A nanobody against a DUF2785 domain-containing protein

This site on a DUF2785 domain-containing protein from Bacillales posed an awkward chemical problem. Its helices and an adjoining loop mixed carboxylates and lysines with histidines, tyrosines and an isoleucine. A binder had to cover the rings and hydrocarbon while compensating polar groups for the water it displaced.

The target sequence was: MGTSKRKLSSDIKKILKQKPITQLNETAPELSKKILNPNHLSSSFDTEDTINESIKIITKHFITISSNGFKGKTKKELASDSITQQEFIEMILDQIENQAYINSEILEKSLKIVMCKFLEIEEFDVYSFAHHLFYEIIYQVLLGDLNDNIKDVFEDFNYDLIKKMVKNLTDQIMNDSVYEKVNLFIDRKLYLKDVLIHISKQTSNASFGEF

The starting nanobody, a VHH of 126 residues, was: QVQLVESGGGLVQPGGSLRLSCAASGFSGNSFEFYAMGWFRQAPGQGLEAVAAISASNGNTYYADSVKGRFTISRDNSKNTLYLQMNSLRAEDTAVYYCAAAPGPAATSPGYFRYWGQGTLVTVSS

Here is the predicted structure of the unmutated complex.
């Protein structure tokens, strides 16, 4: 990751160093806004076409497994069989790659994680899947940019604590107004970029929570 | 099949306390923690009002302005149970209280909630 990633990391560390560890929560809005800028988010979400095609293909397969199962197993049985579960998920990812190129590693990782969750969720609902997907992508972006930079500035933090802090941060940013925009995007009434701009605006009250 | 069953409602005097519970069943494996949960209420002649919500896993909470500082929502994912601790109850808290679950990571609007309980009546009267 070239000059842009190095500059972002430097900017994050500069913001972290503005306050002592006891006041770290005061840096959360500025950190979140720096990380969740629309251009950085756009690269993490890949393209609008890739997101839409991914959701379309996933929806088809999750509806099908509810009726027909997969390789002789019901959806419920699949949730507890890690080998067959992985075969199902990889088949879906292969079909997505055949119809759209996934260029974002964060998108691919987030799709896998959310599909695993939806094997355990009783009914597939495309809006709820999209809500979890957008949440997971934001979580992975924040975690990816904060984990090493927090550890570099403050020695007292481990990965598990940082994950909890980033989850609290993500929960505060990803509110109902964001999910309303995601629904409009799924309905083809709003462009992806407008959802990402709205997410960026929600950073003003961000907090890591209690740690 | 997912079912939500509320308990803990009843008659209480103003200033009193009640603890509502919502027992969830029918969730596959550990899937309860992937649902956002909420408490809604409906007073006679009124529309449905969101009272409190808690995001999936052990996330952030939301409270209606009318209950902030008096009510506390919590969840125990190991018992598939949602709670509402109601303190300093007022006559205007009289309503049927509903437990609800949404398959998204967070929700406060009733349209996002897929599963609903039958409700439990809370009456606050002197």
């Amino acid at each position: 990751m070239g000059t842009s990633k190095r500059k972002l990391s430097s900017d994050i560390k500069k913001i972290l160093k503005q306050k002592p560890i006891t006041q770290l929560n005061e840096t959360a809005p500025e950190l979140s806004k720096k990380i969740l800028n629309p251009n950085h988010l756009s690269s993490s979400f890949d393209t609008e076409d890739t997101i839409n095609e991914s959701i379309k293909i996933i929806t088809k397969h999750f509806i099908t497994i509810s009726s027909n199962g997969f390789k002789g197993k019901t959806k419920k049985e699949l949730a507890s069989d890690s080998i067959t579960q992985q075969e199902f998920i990889e088949m879906i990812l292969d079909q997505i790659e055949n119809q759209a190129y996934i260029n974002s590693e964060i998108l691919e990782k987030s799709l896998k994680i959310v599909m695993c969750k939806f094997l355990e969720i009783e009914e597939f609902d495309v809006y709820s899947f999209a809500h979890h997907l957008f949440y997971e992508i934001i979580y992975q972006v924040l975690l990816g940019d904060l984990n090493d930079n927090i550890k570099d500035v403050f020695e007292d933090f481990n990965y598990d604590l940082i994950k909890k802090m980033v989850k609290n941060l993500t929960d505060q940013i990803m509110n109902d107004s964001v999910y309303e925009k995601v629904n409009l995007f799924i309905d083809r009434k709003l462009y992806l970029k407008d959802v990402l701009i709205h997410i960026s605006k929600q950073t003003s009250n961000a907090s890591f929570g209690e740690f | 099949q997912v079912q939500l069953v509320e308990s803990g409602g009843g008659l209480v005097q103003p200033g009193g306390s009640l603890r509502l519970s919502c027992a969830a069943s029918g969730f596959s494996g550990n899937s309860f923690e992937f649902y956002a949960m909420g408490w809604f209420r409906q007073a006679p002649g009124q529309g449905l009002e969101a009272v409190a919500a808690i995001s999936a896993s052990n996330g952030n909470t939301y409270y209606a302005d009318s209950v902030k500082g008096r009510f506390t929502i919590s969840r125990d994912n190991s018992k598939n149970t949602l709670y509402l601790q109601m303190n300093s109850l007022r006559a205007e808290d009289t309503a049927v209280y509903y437990c609800a679950a949404a398959p998204g990571p967070a929700a406060t609007s009733p349209g996002y909630f897929r599963y609903w309980g039958q409700g439990t009546l809370v009456t606050v009267s002197s």

All structures and outcomes here were computed predictions, and none was confirmed by experiment. Numbering runs sequentially along each chain and follows no antibody scheme. Each candidate was made from the current lead, initially the starting design, and compared with it.

With G104→I in CDR3, the binder ranked alongside the current lead in predicted binding. The glycine had only grazed target S128 and H132, whereas isoleucine rested against S128 and H131. The added packing brought no clear benefit, and the mutation was not kept.

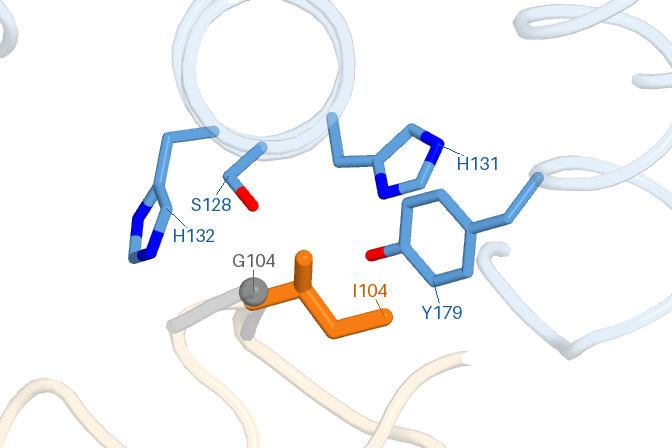
G104→I near target S128, H131, H132 and Y179, with the old residue gray, the new one orange and the target's residues blue. In every panel, a dashed line is a polar contact in that particular model; only those that persist from model to model count as bonds in the text.

In the S28→E variant, predicted binding was far weaker. This CDR1 serine had lain at the edge of target E120 and E122, and the variant could not be placed reliably. Another carboxylate beside those acids may have been repelled, though the extra bulk could also have mattered.

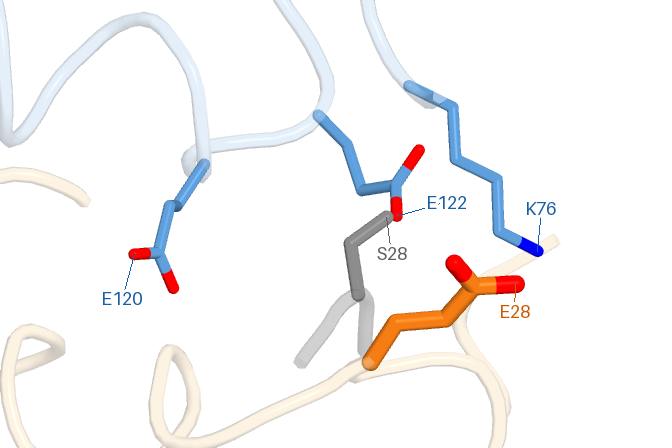
S28→E near target K76, E120 and E122.

On this prediction, S109→G would make binding much weaker. The CDR3 serine had hydrogen-bonded to target D176 through its backbone, and the glycine candidate had no dependable bound arrangement. Since glycine keeps those backbone atoms, added loop flexibility was a plausible cause.

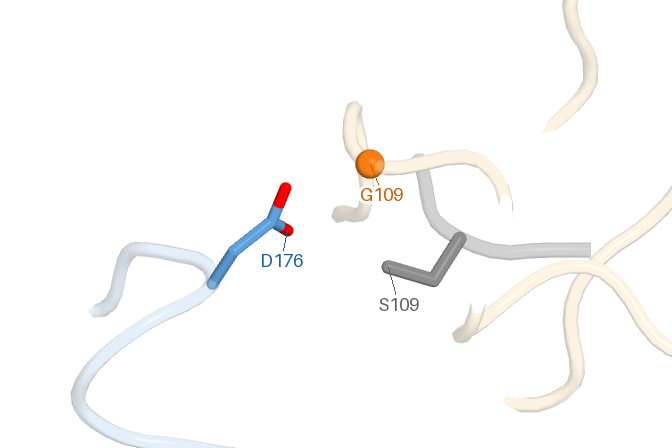
S109→G beside target D176.

The CDR3 mutation R114→Q greatly weakened modelled binding. Arginine had formed salt bridges with target E123 and D125, and with neutral glutamine the docking became uncertain. Positive charge near this acidic loop appeared to matter.

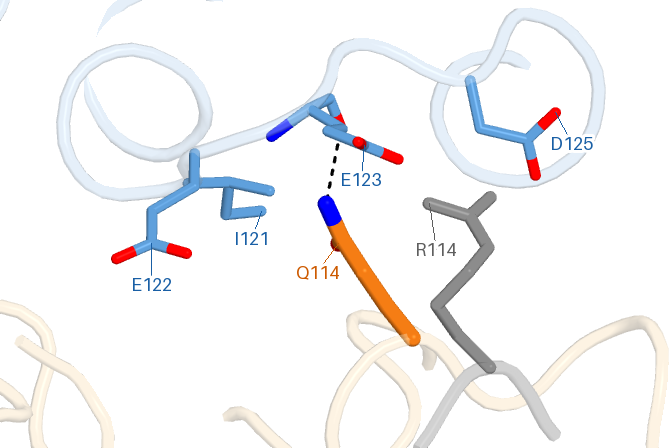
R114→Q with target I121, E122, E123 and D125.

The binder was changed by P105→G, and a large predicted impairment followed. This CDR3 proline had nestled among target H131, H132, Y135 and Y179, and without it no convincing complex emerged. Glycine probably cost both the packing against those rings and the stiffness of the loop.

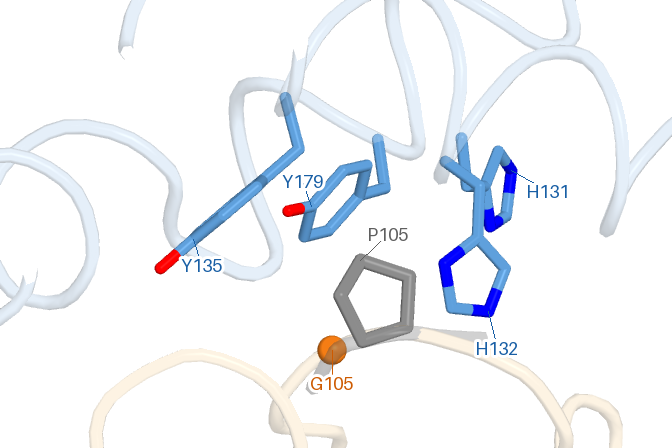
P105→G among target H131, H132, Y135 and Y179.

With A107→H, the candidate ranked far below the current lead in expected binding. The CDR3 alanine had just brushed target D176, and histidine left the binder's placement unresolved. The ring may have been too large for this part of the loop.

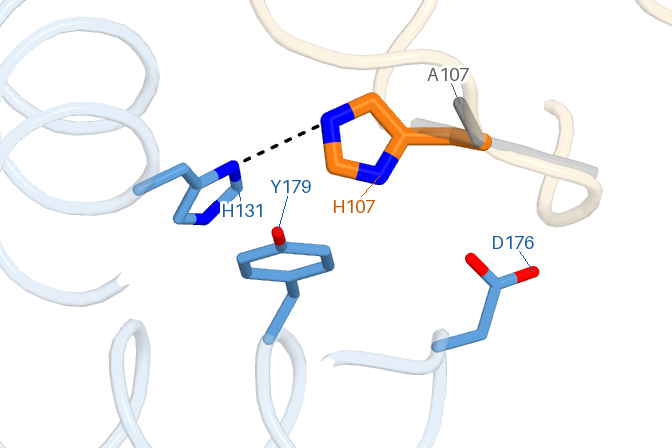
A107→H near target H131, D176 and Y179.

In the G26→R variant, the computed association was much weaker. This CDR1 glycine had made no consistent target contact, yet replacing it left no trustworthy docking. The contacts did not explain the loss.

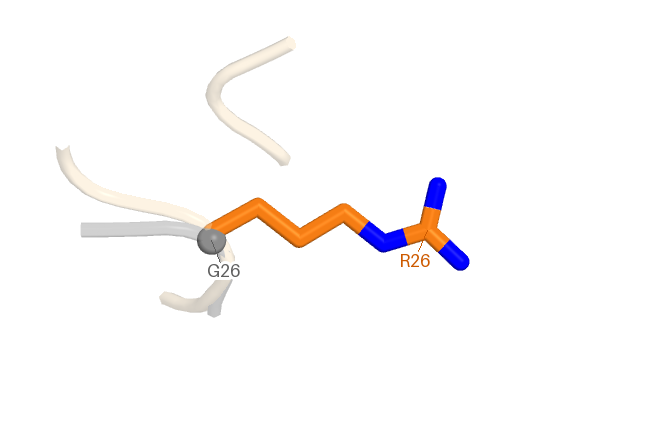
G26→R, with no target residue close enough to be drawn.

As modelled, G26→I would make binding far weaker. Again the complex was poorly defined, although the glycine had no stable contact to lose. With both a charged and a hydrophobic replacement disfavored, CDR1 may have needed glycine's small size or unusual backbone angles.

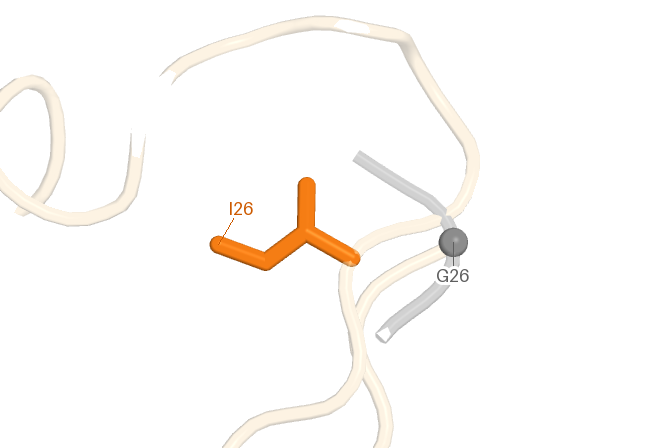
G26→I, with no target residue within drawing range.

The CDR1 mutation S28→N sharply weakened predicted binding. Serine's glancing contact with target E120 and E122 gave way to an uncertain binding mode. Because asparagine is neutral, charge repulsion alone could not account for both losses at this position.

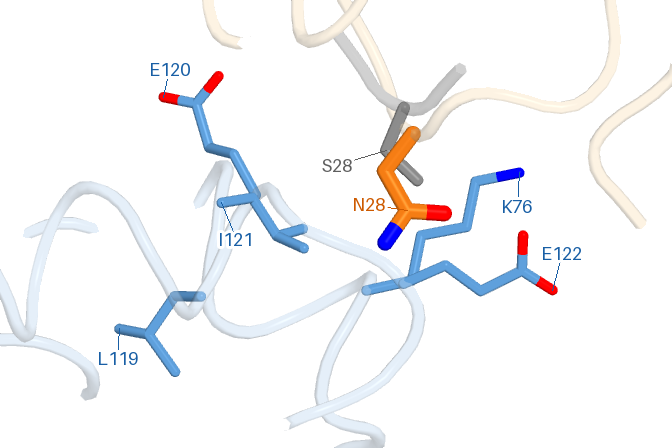
S28→N beside target K76 and L119 through E122.

The binder was changed by G59→H in CDR2, and modelled binding was impaired. Glycine had no regular partner on the target, and the histidine variant could not be positioned with confidence. No lost contact at this residue accounted for the result.

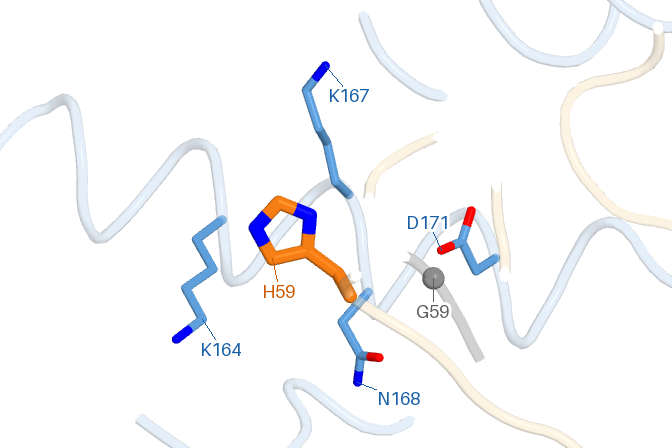
G59→H near target K164, K167, N168 and D171.

With A106→Y in CDR3, the binder ranked above the current lead in predicted binding. Alanine had skimmed target M174, D176 and Y179, while tyrosine lay against D176 and Y179, its broad ring presumably covering surface that a methyl could hardly reach. Elsewhere, binder N60 gained a hydrogen bond to the backbone of target D171, and binder Y112 gained one to target N183. Binder T108 and S109 lost their backbone hydrogen bonds to target D176. This candidate became the current lead.

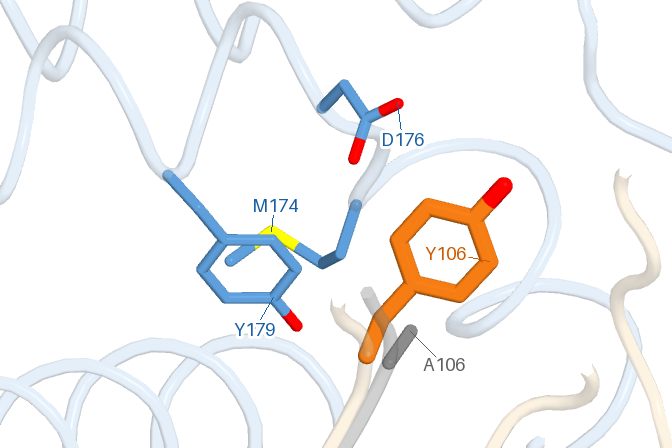
A106→Y with target M174, D176 and Y179.

In the T108→K variant, expected binding was far weaker than in the current lead. The CDR3 threonine had hydrogen-bonded to target D176, and lysine yielded no reliable complex. A positive charge beside an aspartate looks attractive, but a long, flexible side chain apparently could not replace the short hydroxyl-bearing one.

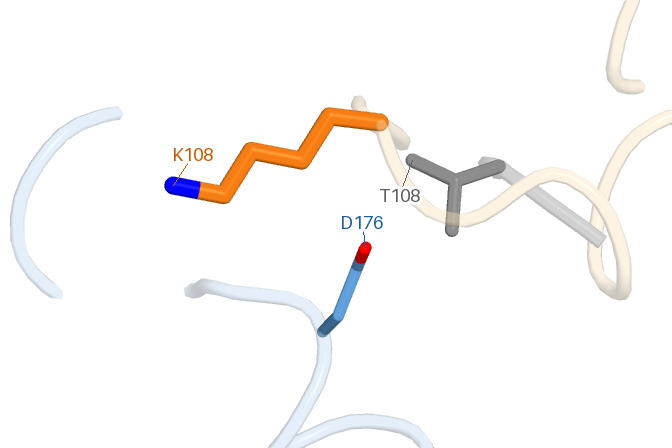
T108→K beside target D176.

On this prediction, S28→R would leave binding about the same. Serine had only grazed target E120. Arginine lay along target K76 and E120, hydrogen-bonded to the backbones of L119 and E120, and formed a salt bridge with E122. Those contacts may explain why it was tolerated where glutamate and asparagine had not been in the earlier background. It also approached the like charge of target K75, perhaps cancelling the gain, and it was not kept.

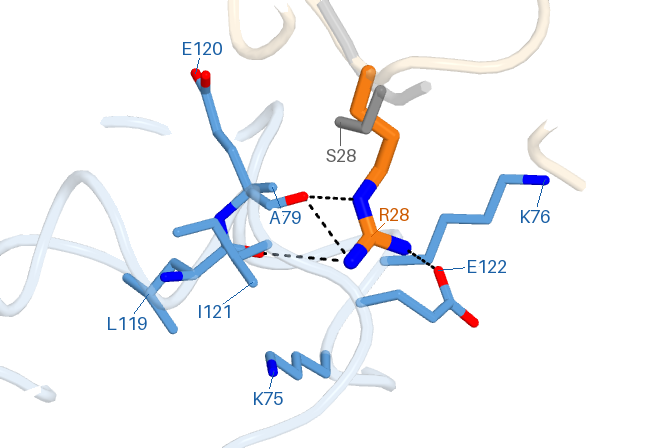
S28→R among target K75, K76, L119, E120 and E122.

The CDR1 mutation N30→Y weakened computed binding. Asparagine had made only light contact with target E120 in the current lead, whereas tyrosine spread across E120, I121 and E122. Binder S31 lost its packing against target E120, and binder F34 lost its backbone hydrogen bond to target H132. Binder N60 traded its bond to the target D171 backbone for others to N168 and D171, and binder S109 regained its bond to target D176. The ring seemed to have shifted the wider interface at a net cost.

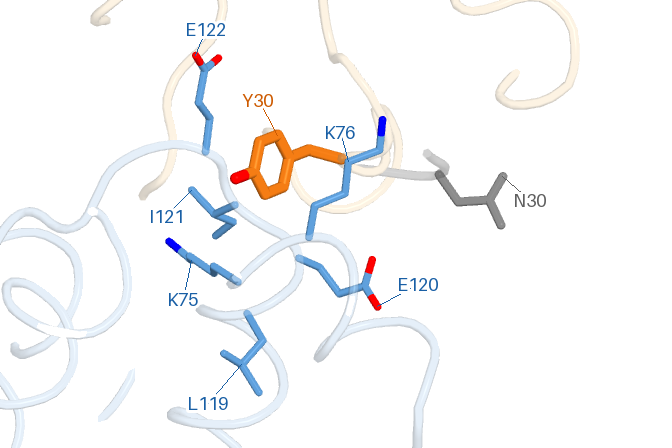
N30→Y near target K75, K76 and L119 through E122.

The binder was changed by P105→G, now beside its new Y106, and the predicted result was severe impairment. Proline had still been seated among target H131, H132, Y135 and Y179, and glycine again left the docking unresolved. The neighboring tyrosine evidently could not compensate.

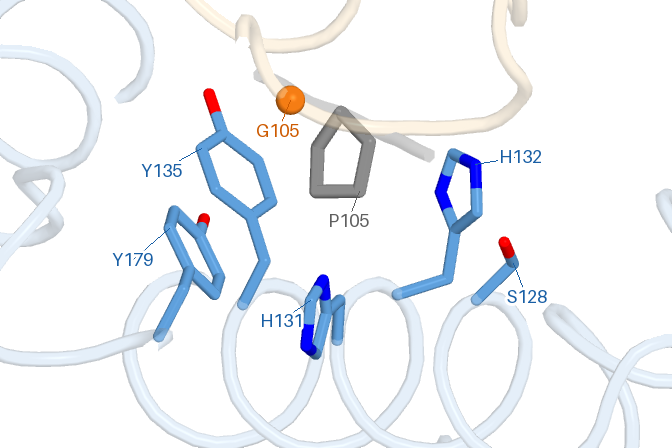
P105→G with target S128, H131, H132, Y135 and Y179.

With N58→G in CDR2, the candidate ranked above the current lead in modelled binding. Neither residue made a persistent target contact, so the contacts offered no explanation, although glycine may have eased a turn in the loop. The mutation was carried forward with A106→Y.

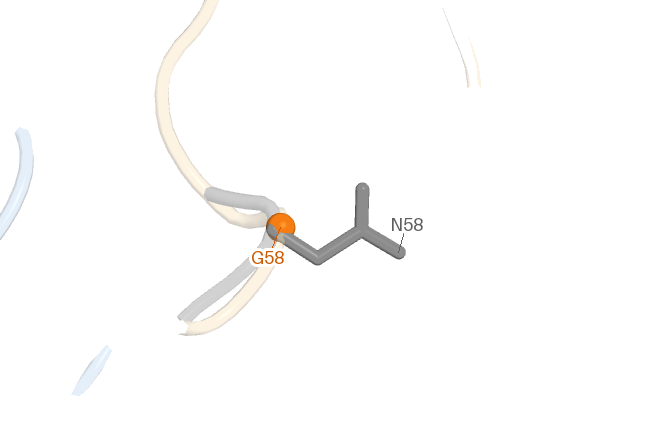
N58→G, with no target residue near enough to be drawn.

In the R114→K variant, predicted binding was about as strong as in the current lead. Arginine had formed a salt bridge with target E123, while lysine held no lasting contact. Set beside the earlier glutamine result, this suggested that positive charge mattered more than a particular bridge, though the backgrounds differed. Arginine was retained.

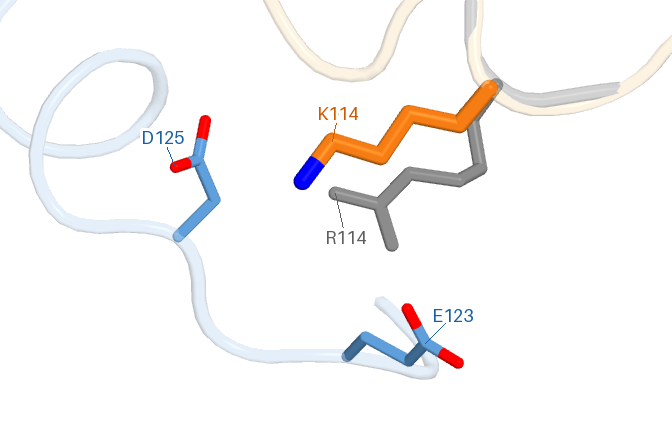
R114→K near target E123 and D125.

As computed, G104→V would make binding stronger. Where glycine had skimmed target S128 and H132, valine settled against S128 and H131. Some packing was lost elsewhere, between binder P103, Y106 and T108 and target S128, Y179 and D176, respectively. Isoleucine had reached the same residues without benefit, so either the smaller valine fitted better or the intervening mutations had changed what this position could contribute. Valine was kept.

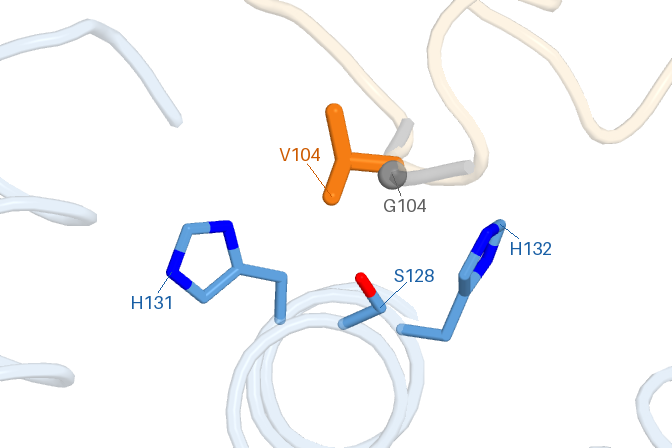
G104→V with target S128, H131 and H132.

The best design overall carried N58→G/G104→V/A106→Y. It ranked far above the start in predicted binding, and its interface was modelled with confidence.

Its sequence was: QVQLVESGGGLVQPGGSLRLSCAASGFSGNSFEFYAMGWFRQAPGQGLEAVAAISASGGNTYYADSVKGRFTISRDNSKNTLYLQMNSLRAEDTAVYYCAAAPVPYATSPGYFRYWGQGTLVTVSS

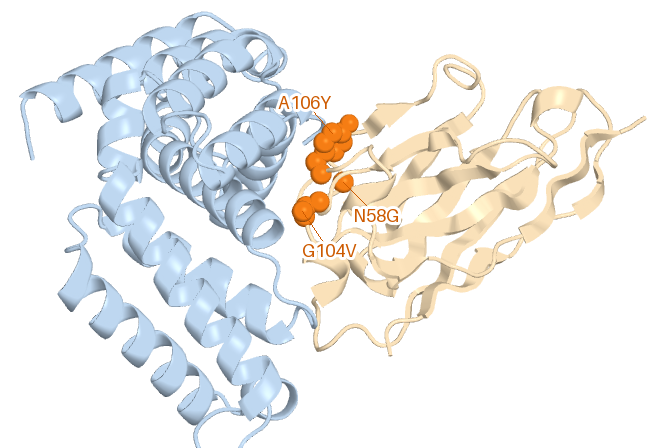
The whole final complex, with the target pale blue, the binder pale orange and the side chains that differ from the start as orange spheres.

The predictions favored a binder whose CDR3 laid compact, nonpolar groups against the target's helical histidines and tyrosines. That meant proline at binder position 105, a small branched side chain at 104 against target S128 and H131, and tyrosine at 106 against target D176. Around them, the preferred features were a short hydrogen-bonding side chain at binder 108 for target D176 and a positive charge at binder 114 near target E123 and D125. Binder F34 and Y35 covered target I121, binder S55, S57 and N60 hydrogen-bonded to target D171, and binder Y112 met target H131 and N183, although these positions were never varied.

The predictions also favored glycine at binder positions 26, 58 and 59, possibly for loop shape. They disfavored glycine at 105 or 109, glutamate or asparagine at 28, bulky rings at 30 or 107, lysine at 108 and loss of the charge at 114. Extra contacts alone did not ensure better predicted binding: the larger side chains that helped were in CDR3, on either side of the proline.